Student: The target is a bacterial protein with a HicB-like antitoxin domain, and the binder is an antibody Fv.

Target sequence: MRYKISLQPSDEGVAASVLGLPGCHSQGANEEEAMANIQDAIREYLAVQNELWSERDVREVEVEA

Starting design: VH: QVQLVQSGAEVKKPGASVKVSCKASGYTFTVYGMHWVRQAPGQGLEWIGYIDILDGAPYYNQKFKNRVTMTRDTSTSTAYMELSRLRSEDTAVYYCARLGFGKSGGGYGLDIWGQGTTLTVSS VL: DIQMTQSPSSLSASVGDRVTITCKASQSLRVLGRNYLNWYQQKPGKAPKLLIYAASNLHSGVPSRFSGSGSGTDFTLTISPVQAEDFATYYCQQLFYNLSTFGAGTKLELK

Predicted complex (target, then binder):
């Protein structure tokens, strides 16, 4: 799965935000660190979504771009 | 130095609309999400919704979905919440609050709050 | 919707006491070892203040007499020893990124 990441300077270095995943952010001292941290942030975010969906009848489909 | 400053008190009649502003300063506005929470007199806190400041996407408590609109203006570092078709039950203090975060994502709770905006809806 | 039940709704204490406040969620708030549960303090006429995030992490500048514990569905805020400035209302909050519910609050009063 590919995600679009917005990178911005911040007081703590660089902030990364996942476009289309509200609240999914990471920070690092530089771009490389922020981009590495966003992968962990995405995993955590998606795990929360799956927990919220556990009471629903959910299916997955693969879509080729 | 990090702060959220909200617009002043409002008095409205039933059926009207209100738009509350929340101006951020002291931090990079687009990096943090913004929540809106209200509190009726003598009552607890009630979550209204959230807006992702970067892309402007709002997420509402279903109770308010058809009456609330959340927007932001990144050029003025200001978030807005508009509530329409007001009723006397909408009388409350309305807060904006920033969602904190750490290195690995996830919310660190609502770490900065505005001073609150009092709305009085009287028939 | 996730429901948050706080107890007690109010309690009285003296300065120096140990106080516990509980919060129960209608479903587990634990995902990948993290508990999505926060605690706030609110004094009359003031905005709430964050005390604890992720069930047990003390927010910056919050005194160490505040502590949070619990996991899954059952959480506790402890104040020990209670000081004069701690008489206030306390709220728990479930916060899953873009979805949130507050508990009804617990008012801590001077005995």
């Amino acid at each position: 799965m590919r995600y679009k990441i917005s990178l911005q300077p911040s007081d703590e270095g660089v902030a990364a935000s996942v476009l289309g995943l509200p609240g999914c952010h990471s920070q690092g001292a530089n771009e490389e660190e922020a981009m590495a941290n966003i992968q962990d942030a995405i995993r955590e975010y998606l795990a929360v979504q799956n927990e919220l969906w556990s009471e629903r009848d959910v299916r997955e489909v693969e879509v080729e771009a | 130095q990090v702060q959220l400053v909200q617009s002043g008190a409002e008095v409205k009649k039933p059926g009207a609309s209100v738009k509350v502003s929340c101006k951020a300063s002291g931090y990079t506005f687009t990096v943090y999400g913004m929540h809106w929470v209200r509190q009726a007199p003598g009552q607890g806190l009630e979550w209204i919704g959230y807006i992702d400041i970067l892309d402007g996407a709002p997420y509402y408590n279903q109770k308010f979905k058809n009456r609330v609109t959340m927007t932001r203006d990144t050029s003025t570092s200001t978030a807005y919440m508009e509530l329409s078709r007001l009723r006397s039950e909408d009388t409350a203090v309305y807060y904006c609050a920033r969602l904190g975060f750490g290195k690995s994502g996830g919310g660190y709770g609502l770490d900065i709050w505005g001073q609150g905006t009092t709305l009085t809806v009287s028939s | 919707d996730i429901q948050m039940t706080q107890s007690p709704s109010s309690l009285s204490a003296s300065v120096g006491d140990r106080v516990t406040i509980t919060c129960k969620a209608s479903q587990s708030l634990r995902v990948l070892g993290r508990n999505y549960l926060n605690w706030y303090q609110q004094k009359p006429g003031k905005a709430p203040k964050l005390l604890i995030y992720a069930a047990s992490n003390l927010h910056s500048g919050v005194p160490s007499r505040f502590s949070g514990s619990g996991s899954g569905t059952d959480f506790t805020l402890t104040i020990s020893p209670v000081q004069a400035e701690d008489f206030a209302t306390y709220y728990c909050q479930q916060l899953f990124y873009n979805l949130s519910t507050f508990g009804a609050g617990t008012k801590l009063e001077l005995k």

Where is the site?

Tutor: It spans a helix, neighboring strands and the loop around Pro22. Binder residues carry H: or L: for the heavy or light chain, target residues have no prefix, and numbering is sequential along each chain. All structures and outcomes here are computed, not measured.

Student: Would you tag the L:Tyr97 to Phe mutant as better, worse or a tie?

Tutor: A predicted tie, so Tyr stays. Either ring in CDR-L3 lies against Tyr45 and Val48, though Phe trades Gly23 for Glu44. Nearby, L:Asn98 gains hydrogen bonds to Tyr45 and the Pro22 backbone. The hydroxyl seems dispensable.

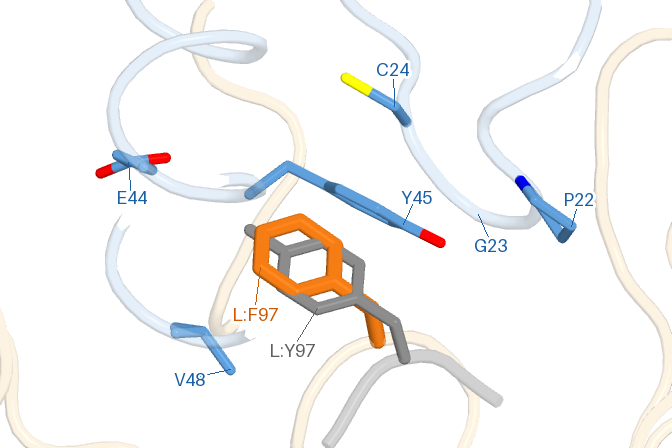
L:Tyr97 to Phe, with the old side chain gray, the new one orange, and target residues including Gly23, Tyr45 and Val48 blue. These views use one predicted model apiece and draw its polar contacts as dashes; only those that persist from model to model count as bonds in the text.

Student: Does H:Asp55 to Glu strengthen binding?

Tutor: Yes, predicted binding strengthens, and this becomes the best design so far. In CDR-H2, Asp only grazes Gly20, whereas Glu rests against Leu19 and hydrogen-bonds to the Gly20 backbone. The extra methylene probably supplies the reach.

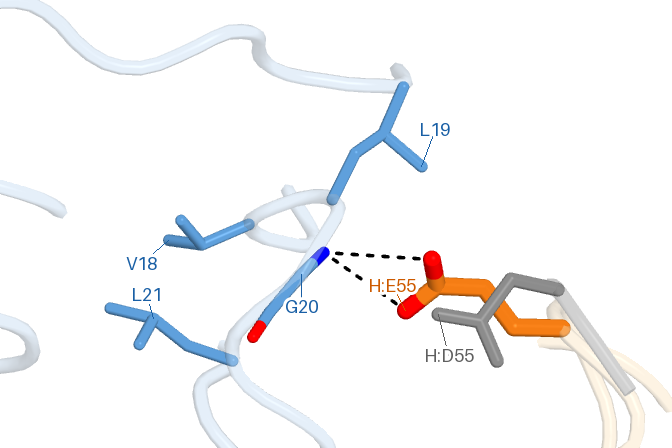
H:Asp55 to Glu beside Leu19 and Gly20.

Student: If the best design so far acquires L:Gly33 to Asp, which way does binding move?

Tutor: Probably nowhere; the prediction is flat and Gly stays. Neither residue at this CDR-L1 position keeps contact with the target.

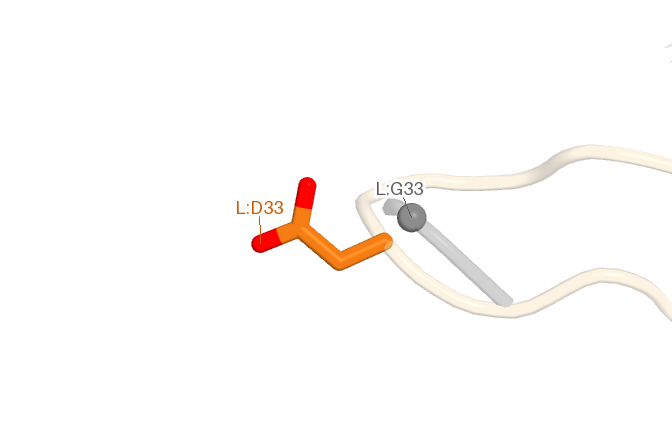
L:Gly33 to Asp, with no target residue close enough to draw.

Student: Do H:Thr28 to Met and H:Ser104 to Asn together damage binding?

Tutor: They do; predicted binding suffers, and both are dropped. In CDR-H1, Met touches Pro9 but loses Thr's hydrogen bond to its backbone. In CDR-H3, Asn settles against Asn37 and Asp40, which Ser only brushes. The lost bond may be the cost, but neither mutation is tested alone.

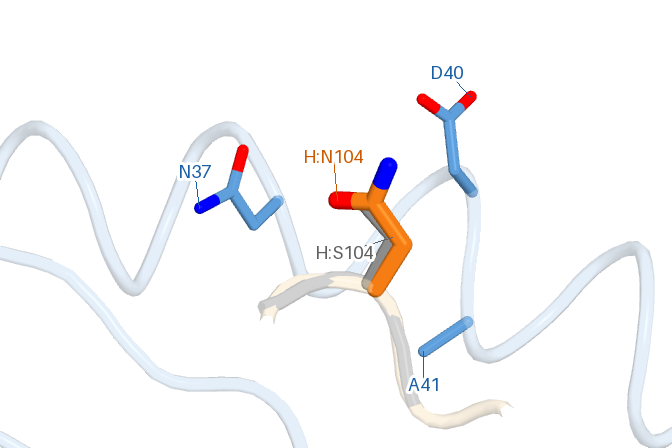
H:Ser104 to Asn near Asn37, Asp40 and Ala41.

Student: Better, worse or a tie for H:Leu54 to Phe with L:Asn98 to Thr?

Tutor: A computed tie, so the pair is set aside. The larger Phe in CDR-H2 meets Ser6, Ser17, Leu19 and His25, where Leu makes only glancing contact, and Thr in CDR-L3 skims Leu52. H:Asp52 gains a hydrogen bond to His25. However, H:Thr28 and H:Phe101 lose hydrogen bonds to Pro9 and Gln27 respectively, and H:Glu55 leaves Leu19, perhaps cancelling the gains.

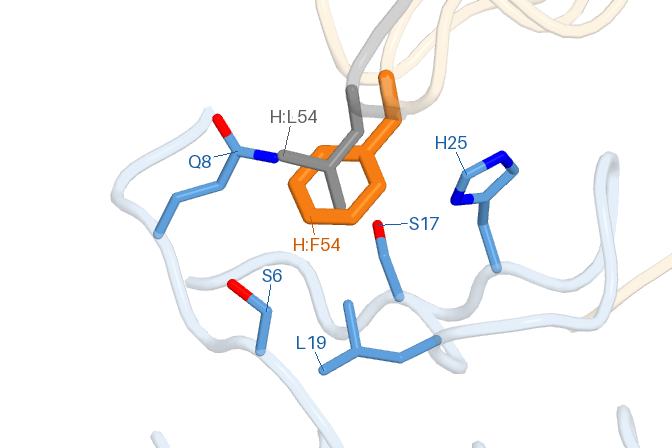
H:Leu54 to Phe among Ser6, Ser17, Leu19 and His25.

Student: Does H:Asp52 to Glu with L:Leu32 to Ile strengthen binding?

Tutor: No, modelled binding weakens, and neither is kept. Glu in CDR-H2 still touches Pro22, while Ile in CDR-L1 keeps Ala47 but loses Glu44. H:Glu55 also slips off Leu19. The longer acid or Ile's earlier branch could fit poorly; their effects cannot be separated.

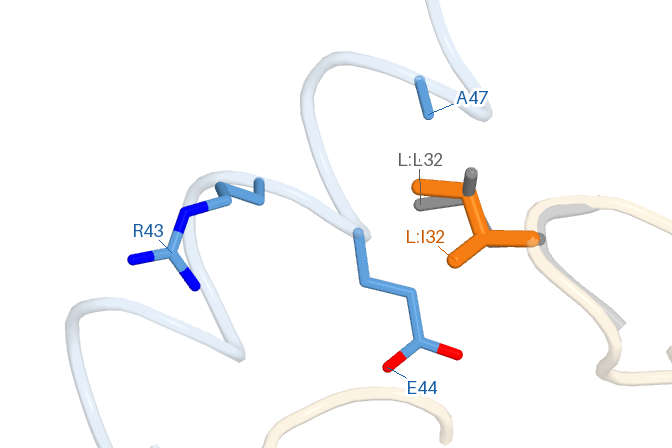
L:Leu32 to Ile beside Arg43, Glu44 and Ala47.

Student: Suppose we add H:Ser104 to Arg. Where does binding go?

Tutor: It is expected to stay level, so Ser remains. Arg reaches Asn37 and forms a salt bridge with Asp40. The cost of desolvating and ordering a long, charged side chain may offset that attraction.

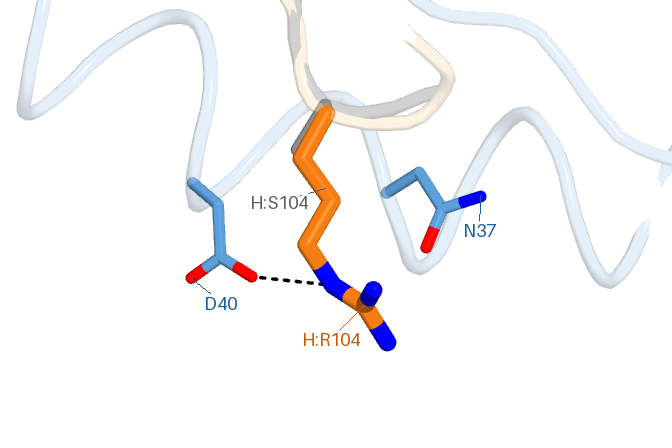
H:Ser104 to Arg with Asn37 and Asp40.

Student: Is binding harmed by H:Tyr32 to Phe plus H:Ser104 to Thr?

Tutor: No, predicted binding is stable, though neither is adopted. Phe in CDR-H1 gives up faint contacts with Asp11 and Gln27. Thr nestles against Asp40, Ala41 and Glu44, hydrogen-bonding to the last, and H:Asp52 bonds to His25. But L:Tyr36 loses Glu44, so the changes may balance.

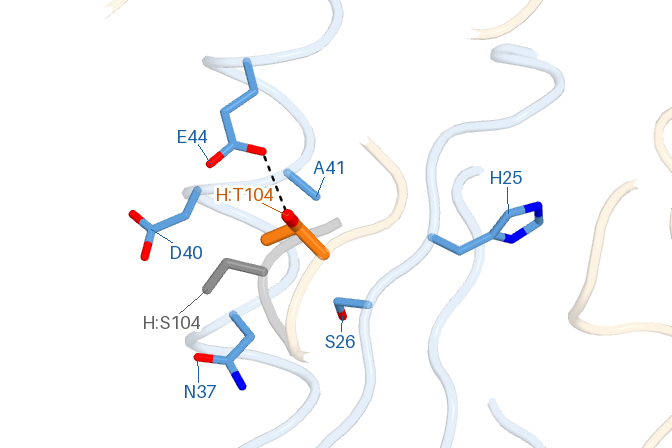
H:Ser104 to Thr near Asp40, Ala41 and Glu44.

Student: How would you tag H:Tyr27 to Phe?

Tutor: As a predicted tie, leaving Tyr in CDR-H1. Both rings merely graze Asp11, suggesting the hydroxyl matters little. The bond from H:Asp52 to His25 appears again without evident benefit.

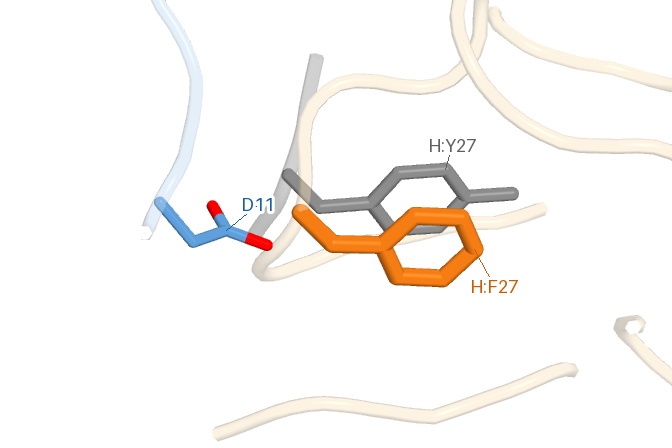
H:Tyr27 to Phe near Asp11.

Student: Does H:Lys103 to Ser tighten binding?

Tutor: No, computed binding stays about the same, and Lys is retained. Ser loses the salt bridge to Glu33 but preserves CDR-H3's backbone-to-backbone hydrogen bond with Gln27. That salt bridge apparently adds little.

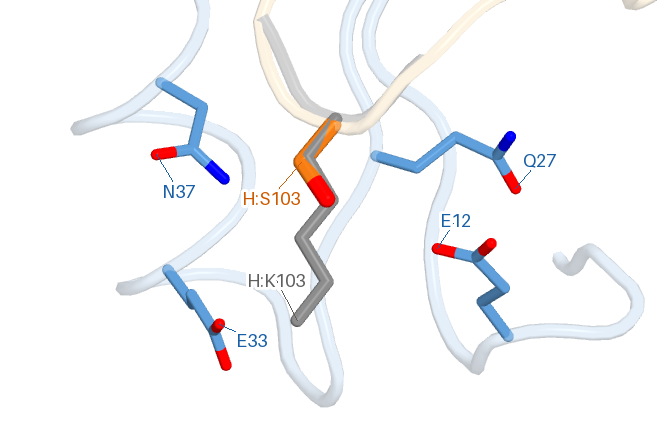
H:Lys103 to Ser with Gln27 and Glu33.

Student: If the design takes H:Leu99 to Asp and L:Asn98 to Thr, which way does binding move?

Tutor: Upward, by the prediction, and both carry forward. Neither Leu nor Asp at this CDR-H3 position steadily touches the target. Thr meets Pro22, where Asn has no lasting contact. Backbone-mediated hydrogen bonds also appear between H:Thr30 and Gln8, and between H:Ser104 and Asn37. Thr's methyl may suit the proline ring, but the same mutation appears in an earlier tie, so it cannot take sole credit.

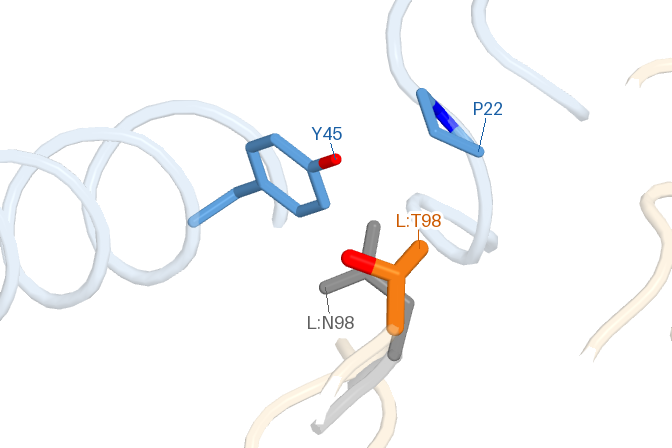
L:Asn98 to Thr beside Pro22 and Tyr45.

Student: Do H:Pro58 to Thr and H:Gly102 to Leu damage binding?

Tutor: They don't; predicted binding improves, and both join the best design so far. Position H:58 in CDR-H2 stays off the target, and Leu in CDR-H3 only brushes His25 and Ser26, much as Gly brushes Ser26 and Gln27. H:Lys103 gains packing against Gln27, yet H:Ser104 and H:Gly105 lose hydrogen bonds and L:Tyr97 leaves Gly23. These contacts don't explain the gain; replacing Pro and Gly might alter the loops' preferred shapes.

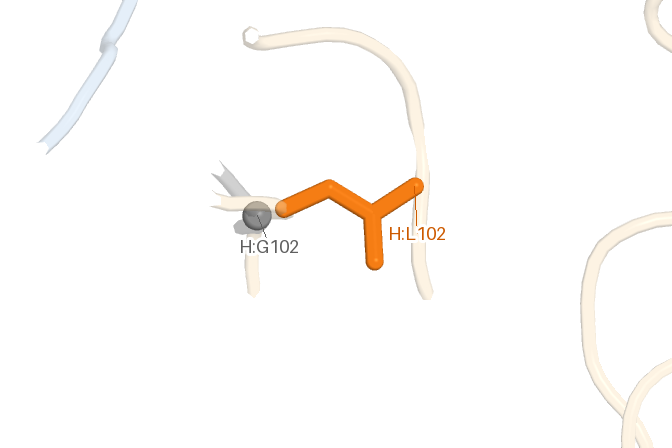
H:Gly102 to Leu, with no target residue near enough to show.

Student: Is H:Glu55 to Gln better, worse or a tie?

Tutor: A modelled tie, so Glu stays. Gln keeps the Leu19 and Gly20 contacts and adds a hydrogen bond to the Val18 backbone. H:Asp52 gains one to the Gly23 backbone, while L:Thr98 loses Pro22. Length seems more important here than charge.

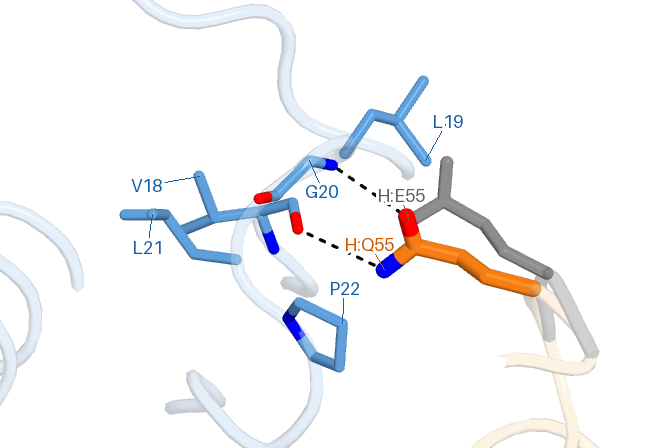
H:Glu55 to Gln alongside Val18, Leu19 and Gly20.

Student: Does L:Gln27 to Asp strengthen binding?

Tutor: No, predicted binding hardly changes, and Gln remains in CDR-L1. Gln lightly touches the target's Glu55, and Asp puts a like charge near it. Water may screen the repulsion.

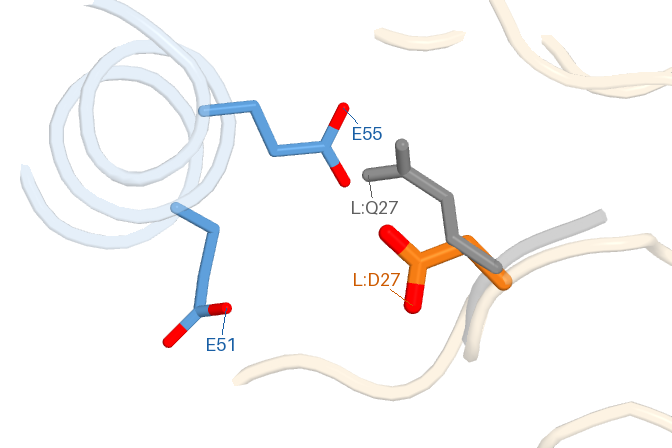
L:Gln27 to Asp near the target's Glu51 and Glu55.

Student: With H:Asp52 to His, where would binding go?

Tutor: Most likely downward in the prediction, so Asp stays. Both touch Pro22, leaving the loss unexplained by contacts. Since the mutant containing Glu here also fares worse, the position may prefer a short side chain.

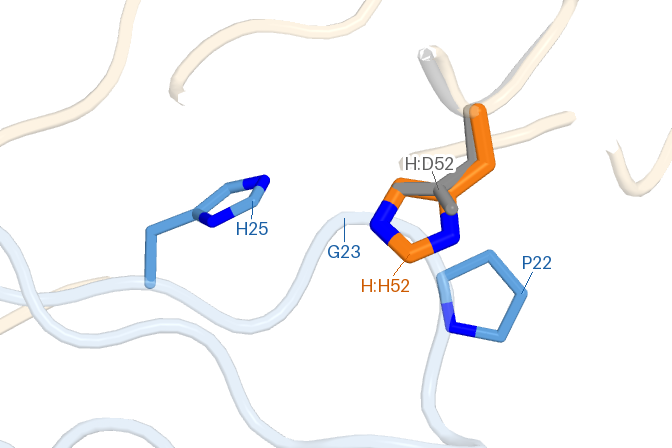
H:Asp52 to His with Pro22, Gly23 and His25.

Student: Which design comes out best overall?

Tutor: The one carrying H:Glu55, H:Thr58, H:Asp99, H:Leu102 and L:Thr98. It is predicted to bind far better than the start, with moderate confidence in its interface.

Final design: VH: QVQLVQSGAEVKKPGASVKVSCKASGYTFTVYGMHWVRQAPGQGLEWIGYIDILEGATYYNQKFKNRVTMTRDTSTSTAYMELSRLRSEDTAVYYCARDGFLKSGGGYGLDIWGQGTTLTVSS VL: DIQMTQSPSSLSASVGDRVTITCKASQSLRVLGRNYLNWYQQKPGKAPKLLIYAASNLHSGVPSRFSGSGSGTDFTLTISPVQAEDFATYYCQQLFYTLSTFGAGTKLELK

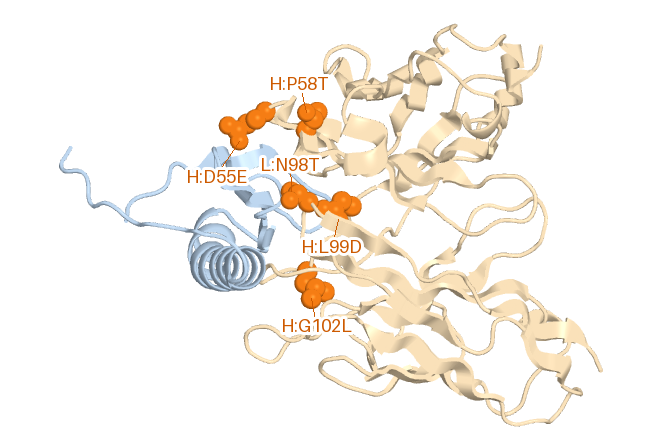
The final complex, with the target pale blue, the binder pale orange and the mutated side chains as orange spheres.

Student: What does this target want from a binder?

Tutor: Along the helix, the predictions favor nonpolar and aromatic side chains: L:Val31, L:Leu32, L:Tyr36, L:Phe96 and Tyr or Phe at L:97 cover the patch around Ala47, Val48 and Leu52, while L:Arg34 pairs with Glu44. On the strands, H:Thr28 and H:Thr30 supply hydrogen bonds, H:Val31 and H:Phe101 supply packing, and H:103 bonds to Gln27 through its backbone. Several of these positions are never varied, so their preferences are inferred from contacts.

At the target's loop, the predictions favor Glu or Gln at H:55 to reach Leu19 and Gly20, with H:Tyr50, H:Asp52, H:Tyr59 and L:Thr98 around Pro22 and Gly23. They support H:Asp99 with L:Thr98, and H:Thr58 with H:Leu102, as pairs. They argue against enlarging H:Asp52 and, less certainly, against sacrificing H:Thr28's hydrogen bond or reshaping L:Leu32. Extra contacts at H:104, even a salt bridge, bring no predicted gain.